A tryptophan, set in a strand next to an arginine, is the most distinctive residue of this site on GDP-mannose pyrophosphatase from Pseudomonadota. Nearby lies a helix rich in glutamate.

Target sequence: MLSRSVVFENTVFSVFADHIADNSGHQVERYLSVLPKYLVDDSIAGVAVIPVANERIGLIRIFRHPVGRWSWEAIKGHVEPDENIQAAAVRELQEEAGFSVLPDALLDLGFTAPEAGVIKARTRLFAVDVEQSAARTVAGELGHGEMVFYSRGEIEMLIAEGEIEDASTLVLLFKYWFQQHERP

Starting design, a 72-residue minibinder: MSEREMRRLVRKMLRQMKALSRELVANGASKEEVREAVAAFIQRNAGKFSDSDVRFLRNVAPDFIDDALWER

Predicted structure:
């Protein structure tokens, strides 16, 4: 990076124009970069979690204002100040679906970077075994609908028909199934 | 009927529900009219599917209806 200019900021993000060059002489004078003001380990902005019961996966129906439609997603949320990543996942499970789990119950599935060409932000990915009967409908959060537990075959049909578009959700599902395939 | 054949039939049903929703919205149907038509379409075909497949189709129907309204 040759230089960096702040072009916008608020309490949650800084937006930069970066003058960058590679070793081959390619340059961009004003590369757009967005940095969250709060990151854990200088890179982690959020978590995504799938609750699993009897080989079925819980997804929530979410409305996303920028794209103006409902879709099925994992439980997701931002990390909060002074919160470790496991605590964020546990908190989101409780807030979104009423599950109470211990941090040690989380299966760590690594990371995804939802928009790595623009935003310095990674999402930490988890799965956790739950009792489906422990789920509670959490009313009243803007843009959140019900949780439904789907079989793998049902989720594969949703993906094929374009009803799951969230990148973090798709990566999480892939990583979960890939790890389960490696276990006999 | 095999599991593979059943999944193909369920996917065909999903596409038909999407097409029905889009056609009705293009012809000026209200959200409630589209909802009722899709519910009736699922019910007319329910005998071809397991209870869990019918429940699946009903769970996803609101998405297709909302998508069709958004696309107009």
């Amino acid at each position: 990076m040759l230089s960096r200019s702040v072009v916008f900021e608020n309490t949650v993000f800084s937006v930069f124009a970066d003058h960058i060059a590679d070793n081959s002489g390619h340059q961009v004078e004003r590369y757009l970069s967005v940095l969250p003001k709060y990151l854990v380990d200088d890179s982690i902005a959020g978590v995504a979690v799938i609750p699993v019961a009897n080989e079925r996966i819980g997804l929530i129906r979410i409305f996303r204002h920028p794209v103006g439609r409902w879709s099925w997603e994992a439980i997701k949320g931002h990390v909060e100040p002074d919160e470790n990543i496991q605590a964020a996942a546990v908190r989101e499970l409780q807030e979104e679906a009423g599950f109470s789990v211990l941090p040690d119950a989380l299966l760590d599935l690594g990371f995804t970077a939802p928009e790595a060409g623009v935003i310095k932000a990674r999402t930490r990915l988890f799965a956790v075994d739950v009792e489906q009967s422990a789920a509670r409908t959490v009313a009243g959060e803007l843009g959140h609908g019900e949780m439904v537990f789907y079989s793998r075959g049902e989720i594969e049909m949703l993906i094929a028909e374009g009803e799951i578009e969230d990148a973090s959700t798709l990566v999480l599902l892939f990583k979960y199934w890939f790890q389960q395939h490696e276990r006999p | 009927m095999s599991e593979r054949e059943m999944r193909r039939l369920v996917r065909k049903m999903l596409r038909q529900m999407k097409a029905l929703s889009r056609e009705l919205v293009a012809n000026g149907a209200s959200k409630e009219e589209v909802r009722e038509a899709v519910a009736a379409f699922i019910q007319r075909n329910a005998g071809k599917f397991s209870d869990s497949d019918v429940r699946f189709l009903r769970n996803v129907a609101p998405d297709f209806i909302d998508d069709a309204l958004w696309e107009r």

All structures and effects on binding here are computed estimates, untested by experiment. Each mutant alters the binder and is compared with the current lead, initially the starting design, which has no reliable modeled placement on the target.

## Mutant 1: p.Val10Trp

Does p.Val10Trp, in helix 1, make a better predicted binder?

Result: No, a worse one. Neither version docks convincingly, so contacts cannot explain the decline.

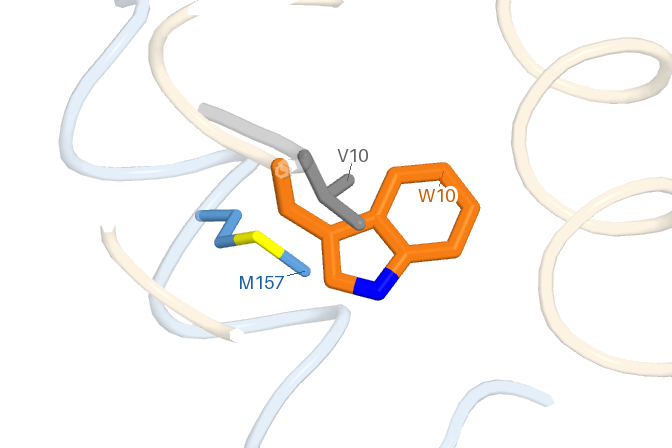
p.Val10Trp near target Met157, with the old side chain gray, the new one orange and target residues blue. These views use one predicted model apiece and draw its polar contacts as dashes; only those that persist from model to model count as bonds in the text.

## Mutant 2: p.Asp67Glu

Would dropping p.Asp67Glu, in helix 3, mean missing a better binder?

Result: No, predicted binding is about the same. The model now places the binder, with Glu67 forming a salt bridge to target Arg69 but lying near the like-charged target Glu163. Attraction and repulsion may cancel.

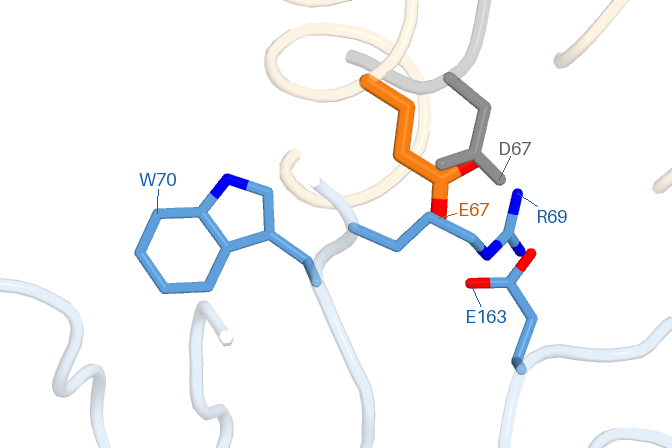
p.Asp67Glu with target Arg69, Trp70 and Glu163.

## Mutant 3: p.Val10Met

How does p.Val10Met, in helix 1, affect predicted affinity?

Result: There is no discernible effect. Flexible methionine may be easier to accommodate than tryptophan, but the placement stays uncertain and offers no contacts to confirm this.

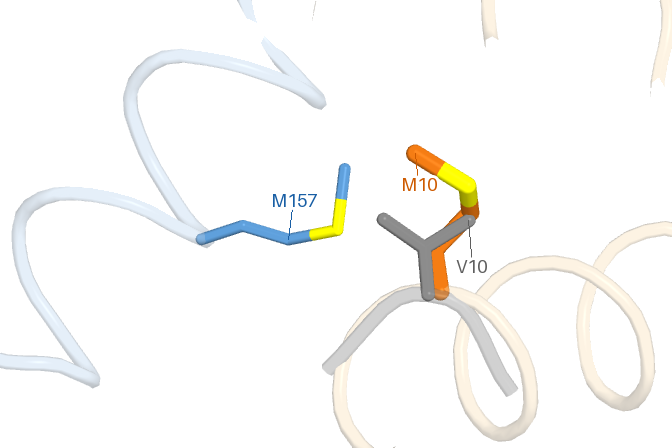
p.Val10Met near target Met157.

## Mutant 4: p.Asp66Gln

Is the target expected to be bound less tightly after p.Asp66Gln, in helix 3?

Result: No, about equally tightly. Replacing this acid with a neutral amide leaves the binder without a dependable position.

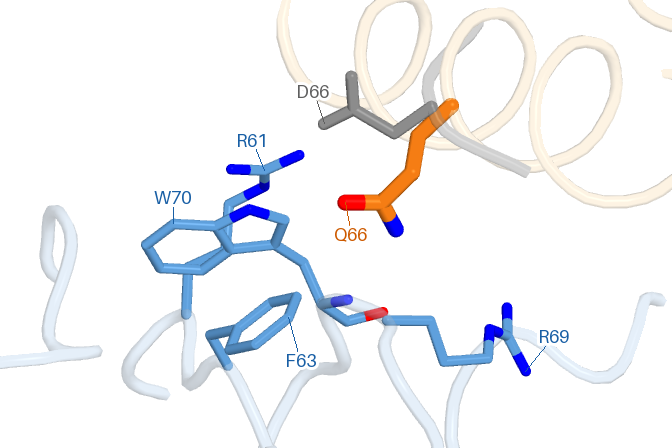
p.Asp66Gln with target Arg61, Phe63, Arg69 and Trp70.

## Mutant 5: p.Trp70Ala

Does p.Trp70Ala, in the binder's helix 3, improve predicted binding?

Result: Yes, it does. The binder now settles into a defined position, with Ala70 just grazing target Gly68. Since alanine contributes so little contact, the gain plausibly comes from removing a bulky ring that obstructed docking. This mutant becomes the current lead.

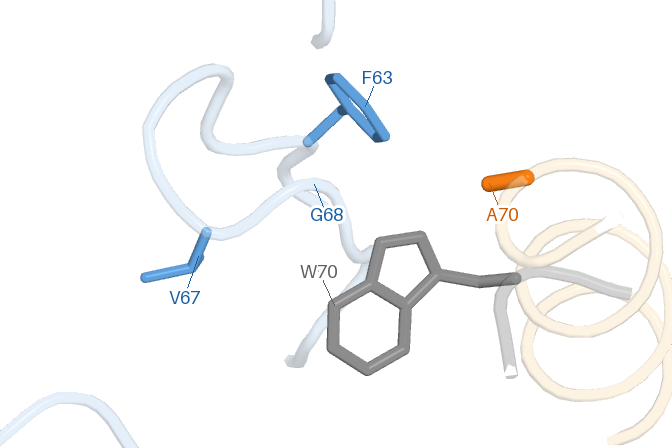
Binder p.Trp70Ala with target Phe63, Val67 and Gly68.

## Mutant 6: p.Arg11Pro

Would leaving out p.Arg11Pro, in helix 1, mean missing a better binder?

Result: No, predicted binding declines sharply. In the current lead, Arg11 rests against target Met157 and Glu161 and forms a salt bridge with the latter. With proline, reliable docking disappears. Proline lacks both the charge and a backbone NH, so it probably disrupts the helix as well.

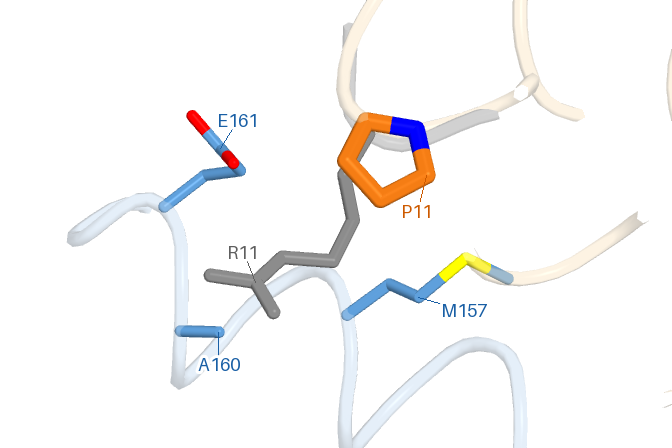
p.Arg11Pro with target Met157, Ala160 and Glu161.

## Mutant 7: p.Asp67Asn

What does p.Asp67Asn, in helix 3, do to predicted affinity?

Result: Affinity increases greatly. Asp67 hydrogen-bonds to the backbone of target Trp70 but holds a negative charge near target Glu163. Asn67 keeps the bond, sheds the charge and lies against target Arg69 and Trp70. Relief of repulsion is a likely cause, consistent with the lack of gain from glutamate. This mutant becomes the current lead.

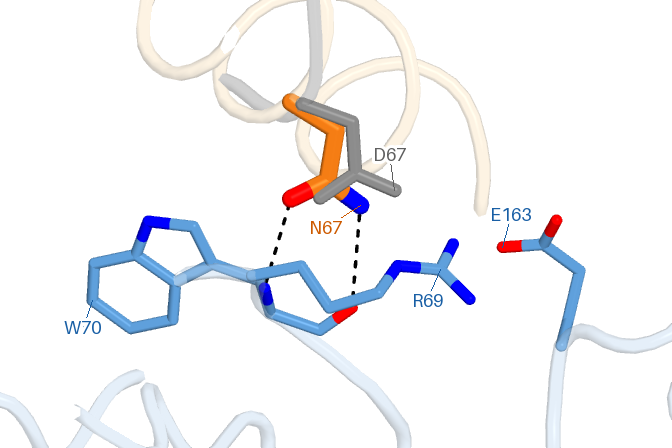
p.Asp67Asn with target Arg69, Trp70 and Glu163.

## Mutant 8: p.Arg11Met

Is the target expected to be held less tightly after p.Arg11Met, in helix 1?

Result: Yes, less tightly. Methionine preserves arginine's packing against target Met157 and Glu161, but loses the contact with target Ala160 and the salt bridge to Glu161. Binder Lys18 picks up a bridge to Glu161, apparently without fully compensating.

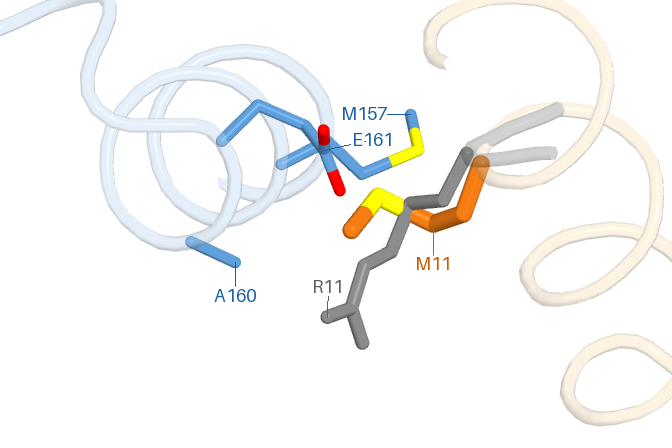
p.Arg11Met with target Met157, Ala160 and Glu161.

## Mutant 9: p.Asn67Phe

Does p.Asn67Phe, in helix 3, make a better predicted binder?

Result: No, a far worse one. Asparagine fits against target Arg69 and Trp70 and bonds to the Trp70 backbone, whereas the phenylalanine mutant has no trustworthy placement. The ring cannot form that hydrogen bond and may be too large.

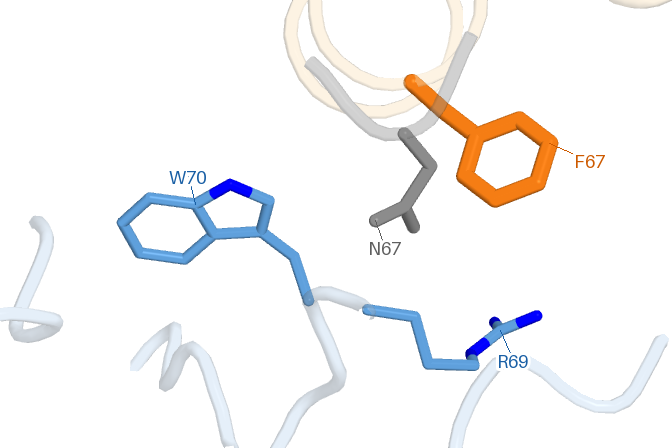
p.Asn67Phe with target Arg69 and Trp70.

## Mutant 10: p.Arg15Phe

Would dropping p.Arg15Phe, in helix 1, mean overlooking a better binder?

Result: No, predicted binding falls steeply. Arg15 lies along target Glu161 and pairs with its charge, while phenylalanine only brushes it. Binder Arg11 also loses its packing on Glu161, although binder Lys18 gains a salt bridge there. An uncharged ring seems a poor partner for this acid.

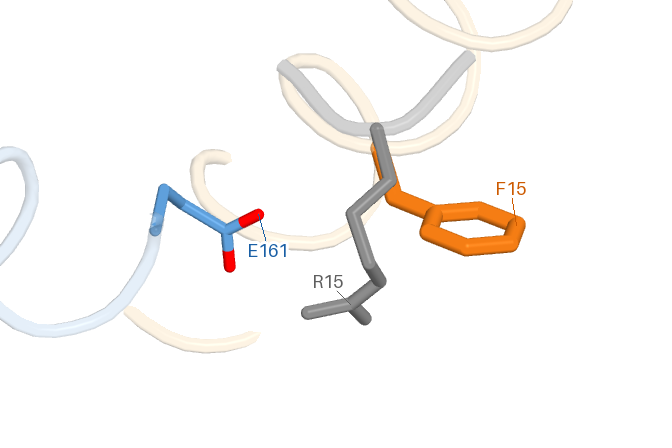
p.Arg15Phe with target Glu161.

## Mutant 11: p.Phe64Lys

How does p.Phe64Lys, in helix 3, affect predicted affinity?

Result: It has no discernible effect. Both side chains pack against target Glu163, and lysine adds a salt bridge. However, binder Lys18 loses its own bridge to Glu163, so one ion pair may simply replace another.

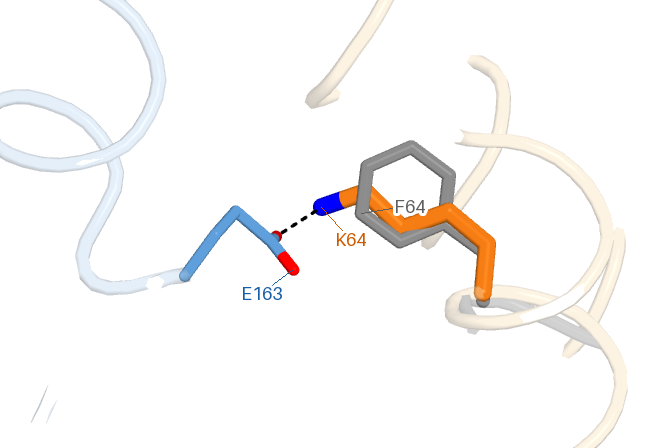
p.Phe64Lys with target Glu163.

## Mutant 12: p.Asp63Asn

Is the target expected to be bound less tightly after p.Asp63Asn, in helix 3?

Result: No, more tightly. Asp63 forms a salt bridge with target Arg61 but sits near target Glu163. Asn63 hydrogen-bonds to Arg61 instead and retains the packing against target Arg61, Trp70 and Trp72. Removing the repulsion appears to be worth more than the salt bridge. This mutant becomes the current lead.

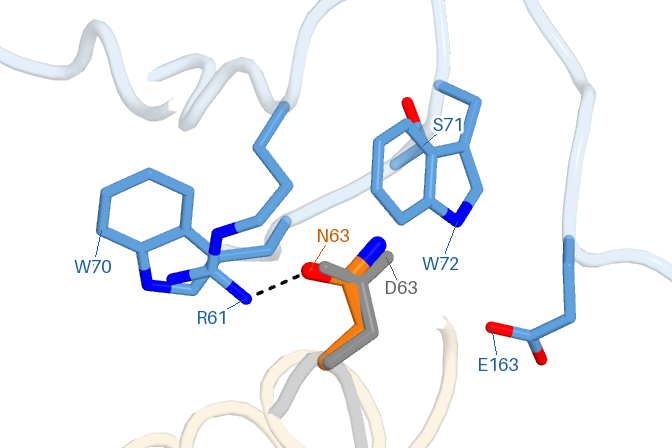
p.Asp63Asn with target Arg61, Trp70, Ser71, Trp72 and Glu163.

## Mutant 13: p.Lys31Arg

Does p.Lys31Arg, in helix 2, improve predicted binding?

Result: No, it is essentially no different. The charge is conserved, and neither side chain makes lasting contact with the target.

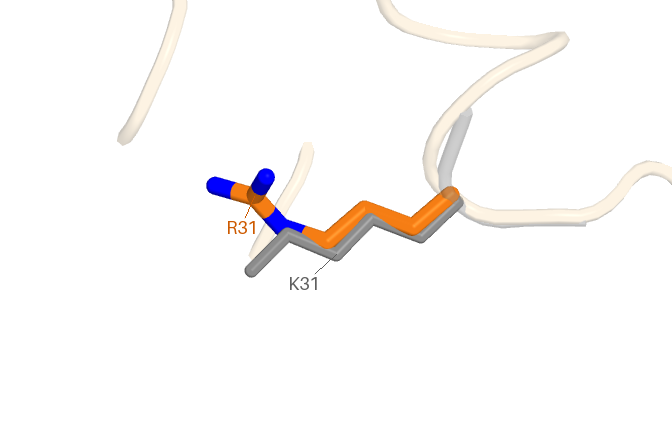
p.Lys31Arg, with no target residue close enough to draw.

## Mutant 14: p.Phe64Trp

Would omitting p.Phe64Trp, in helix 3, mean missing a better binder?

Result: No, predicted binding is much weaker. Tryptophan keeps phenylalanine's packing on target Glu163 and even adds a hydrogen bond, so the contacts do not explain the loss. Perhaps its double ring is too bulky where phenylalanine and lysine both fit.

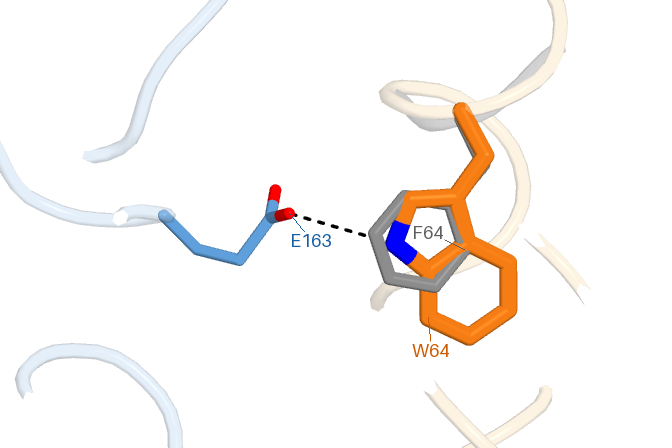
p.Phe64Trp with target Glu163.

## Mutant 15: p.Arg7Gln

What does p.Arg7Gln, in helix 1, do to predicted affinity?

Result: Nothing discernible. Glutamine gives up the salt bridge to target Glu156 but still rests on target Met157, and binder Arg11 gains contact with target Ala160. The bridge appears dispensable.

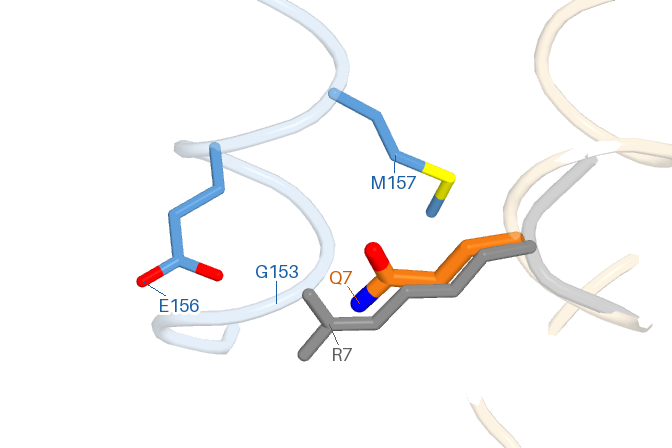
p.Arg7Gln with target Gly153, Glu156 and Met157.

## Mutant 16: p.Arg11Met

Is the target expected to be held less tightly after p.Arg11Met, now that the current lead carries Asn63?

Result: No, about equally tightly. Methionine again keeps the packing on target Met157 and Glu161, while binder Lys18 replaces the lost bridge to Glu161. This time Arg11 has no contact with target Ala160 to lose, but whether that explains the milder outcome is uncertain.

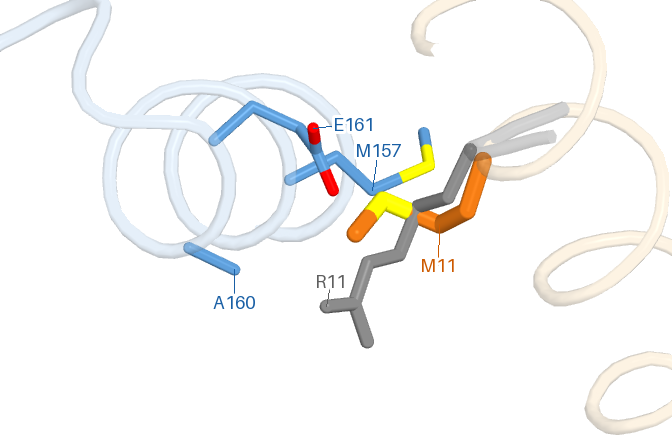
p.Arg11Met in the Asn63 design, with target Met157, Ala160 and Glu161.

## Mutant 17: p.Leu14Asn

Does p.Leu14Asn, in helix 1, make a better predicted binder?

Result: No, a worse one. Both residues make only glancing contact with target Glu161, but their neighbors change. Binder Arg15 loses its packing and salt bridge with Glu161, and binder Lys18 loses its hydrogen bond to that residue's backbone. Leucine, which favors helices more than asparagine does, may hold them in position.

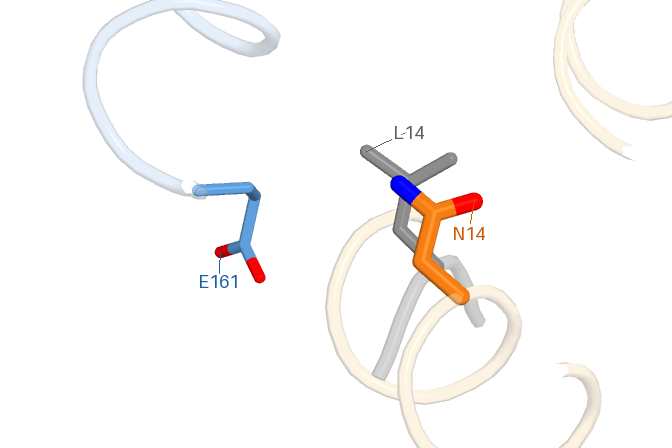
p.Leu14Asn with target Glu161.

## What the target asks of a binder

The best design is mutant 12, which carries p.Trp70Ala, p.Asp67Asn and p.Asp63Asn. It has a confidently modeled interface and is predicted to bind far better than the starting design.

Final sequence: MSEREMRRLVRKMLRQMKALSRELVANGASKEEVREAVAAFIQRNAGKFSDSDVRFLRNVAPNFIDNALAER

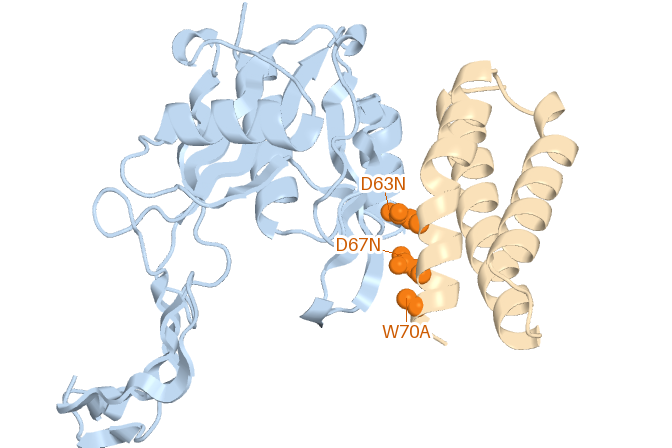
The final complex, with the target pale blue, the binder pale orange and the side chains that differ from the start as orange spheres.

On helix 3, the predictions favor small, neutral amides at binder positions 63 and 67, which hydrogen-bond to target Arg61 and the Trp70 backbone without repelling Glu163. Binder position 70 does better with alanine than tryptophan, and position 64 accepts phenylalanine or lysine.

Binder Phe56, Asn59 and Val60 cover a largely hydrophobic patch formed by target Val148, Tyr150, Met157 and Leu158, though none of the three is varied here. Binder Asp66 pairs with target Arg61, and Val10 rests on target Met157. Both are tested only before the binder docks reliably, so their preferences remain uncertain.

On helix 1, the predictions favor positive side chains facing target Glu161 and Glu163, especially Arg15, with Leu14 as a likely support and the unvaried Lys18 alongside. Arginine is the safer choice at position 11, while position 7 can do without its charge.

The models argue against acids near target Glu163, proline at binder position 11, phenylalanine at 15 or 67, and tryptophan at 10, 64 or 70.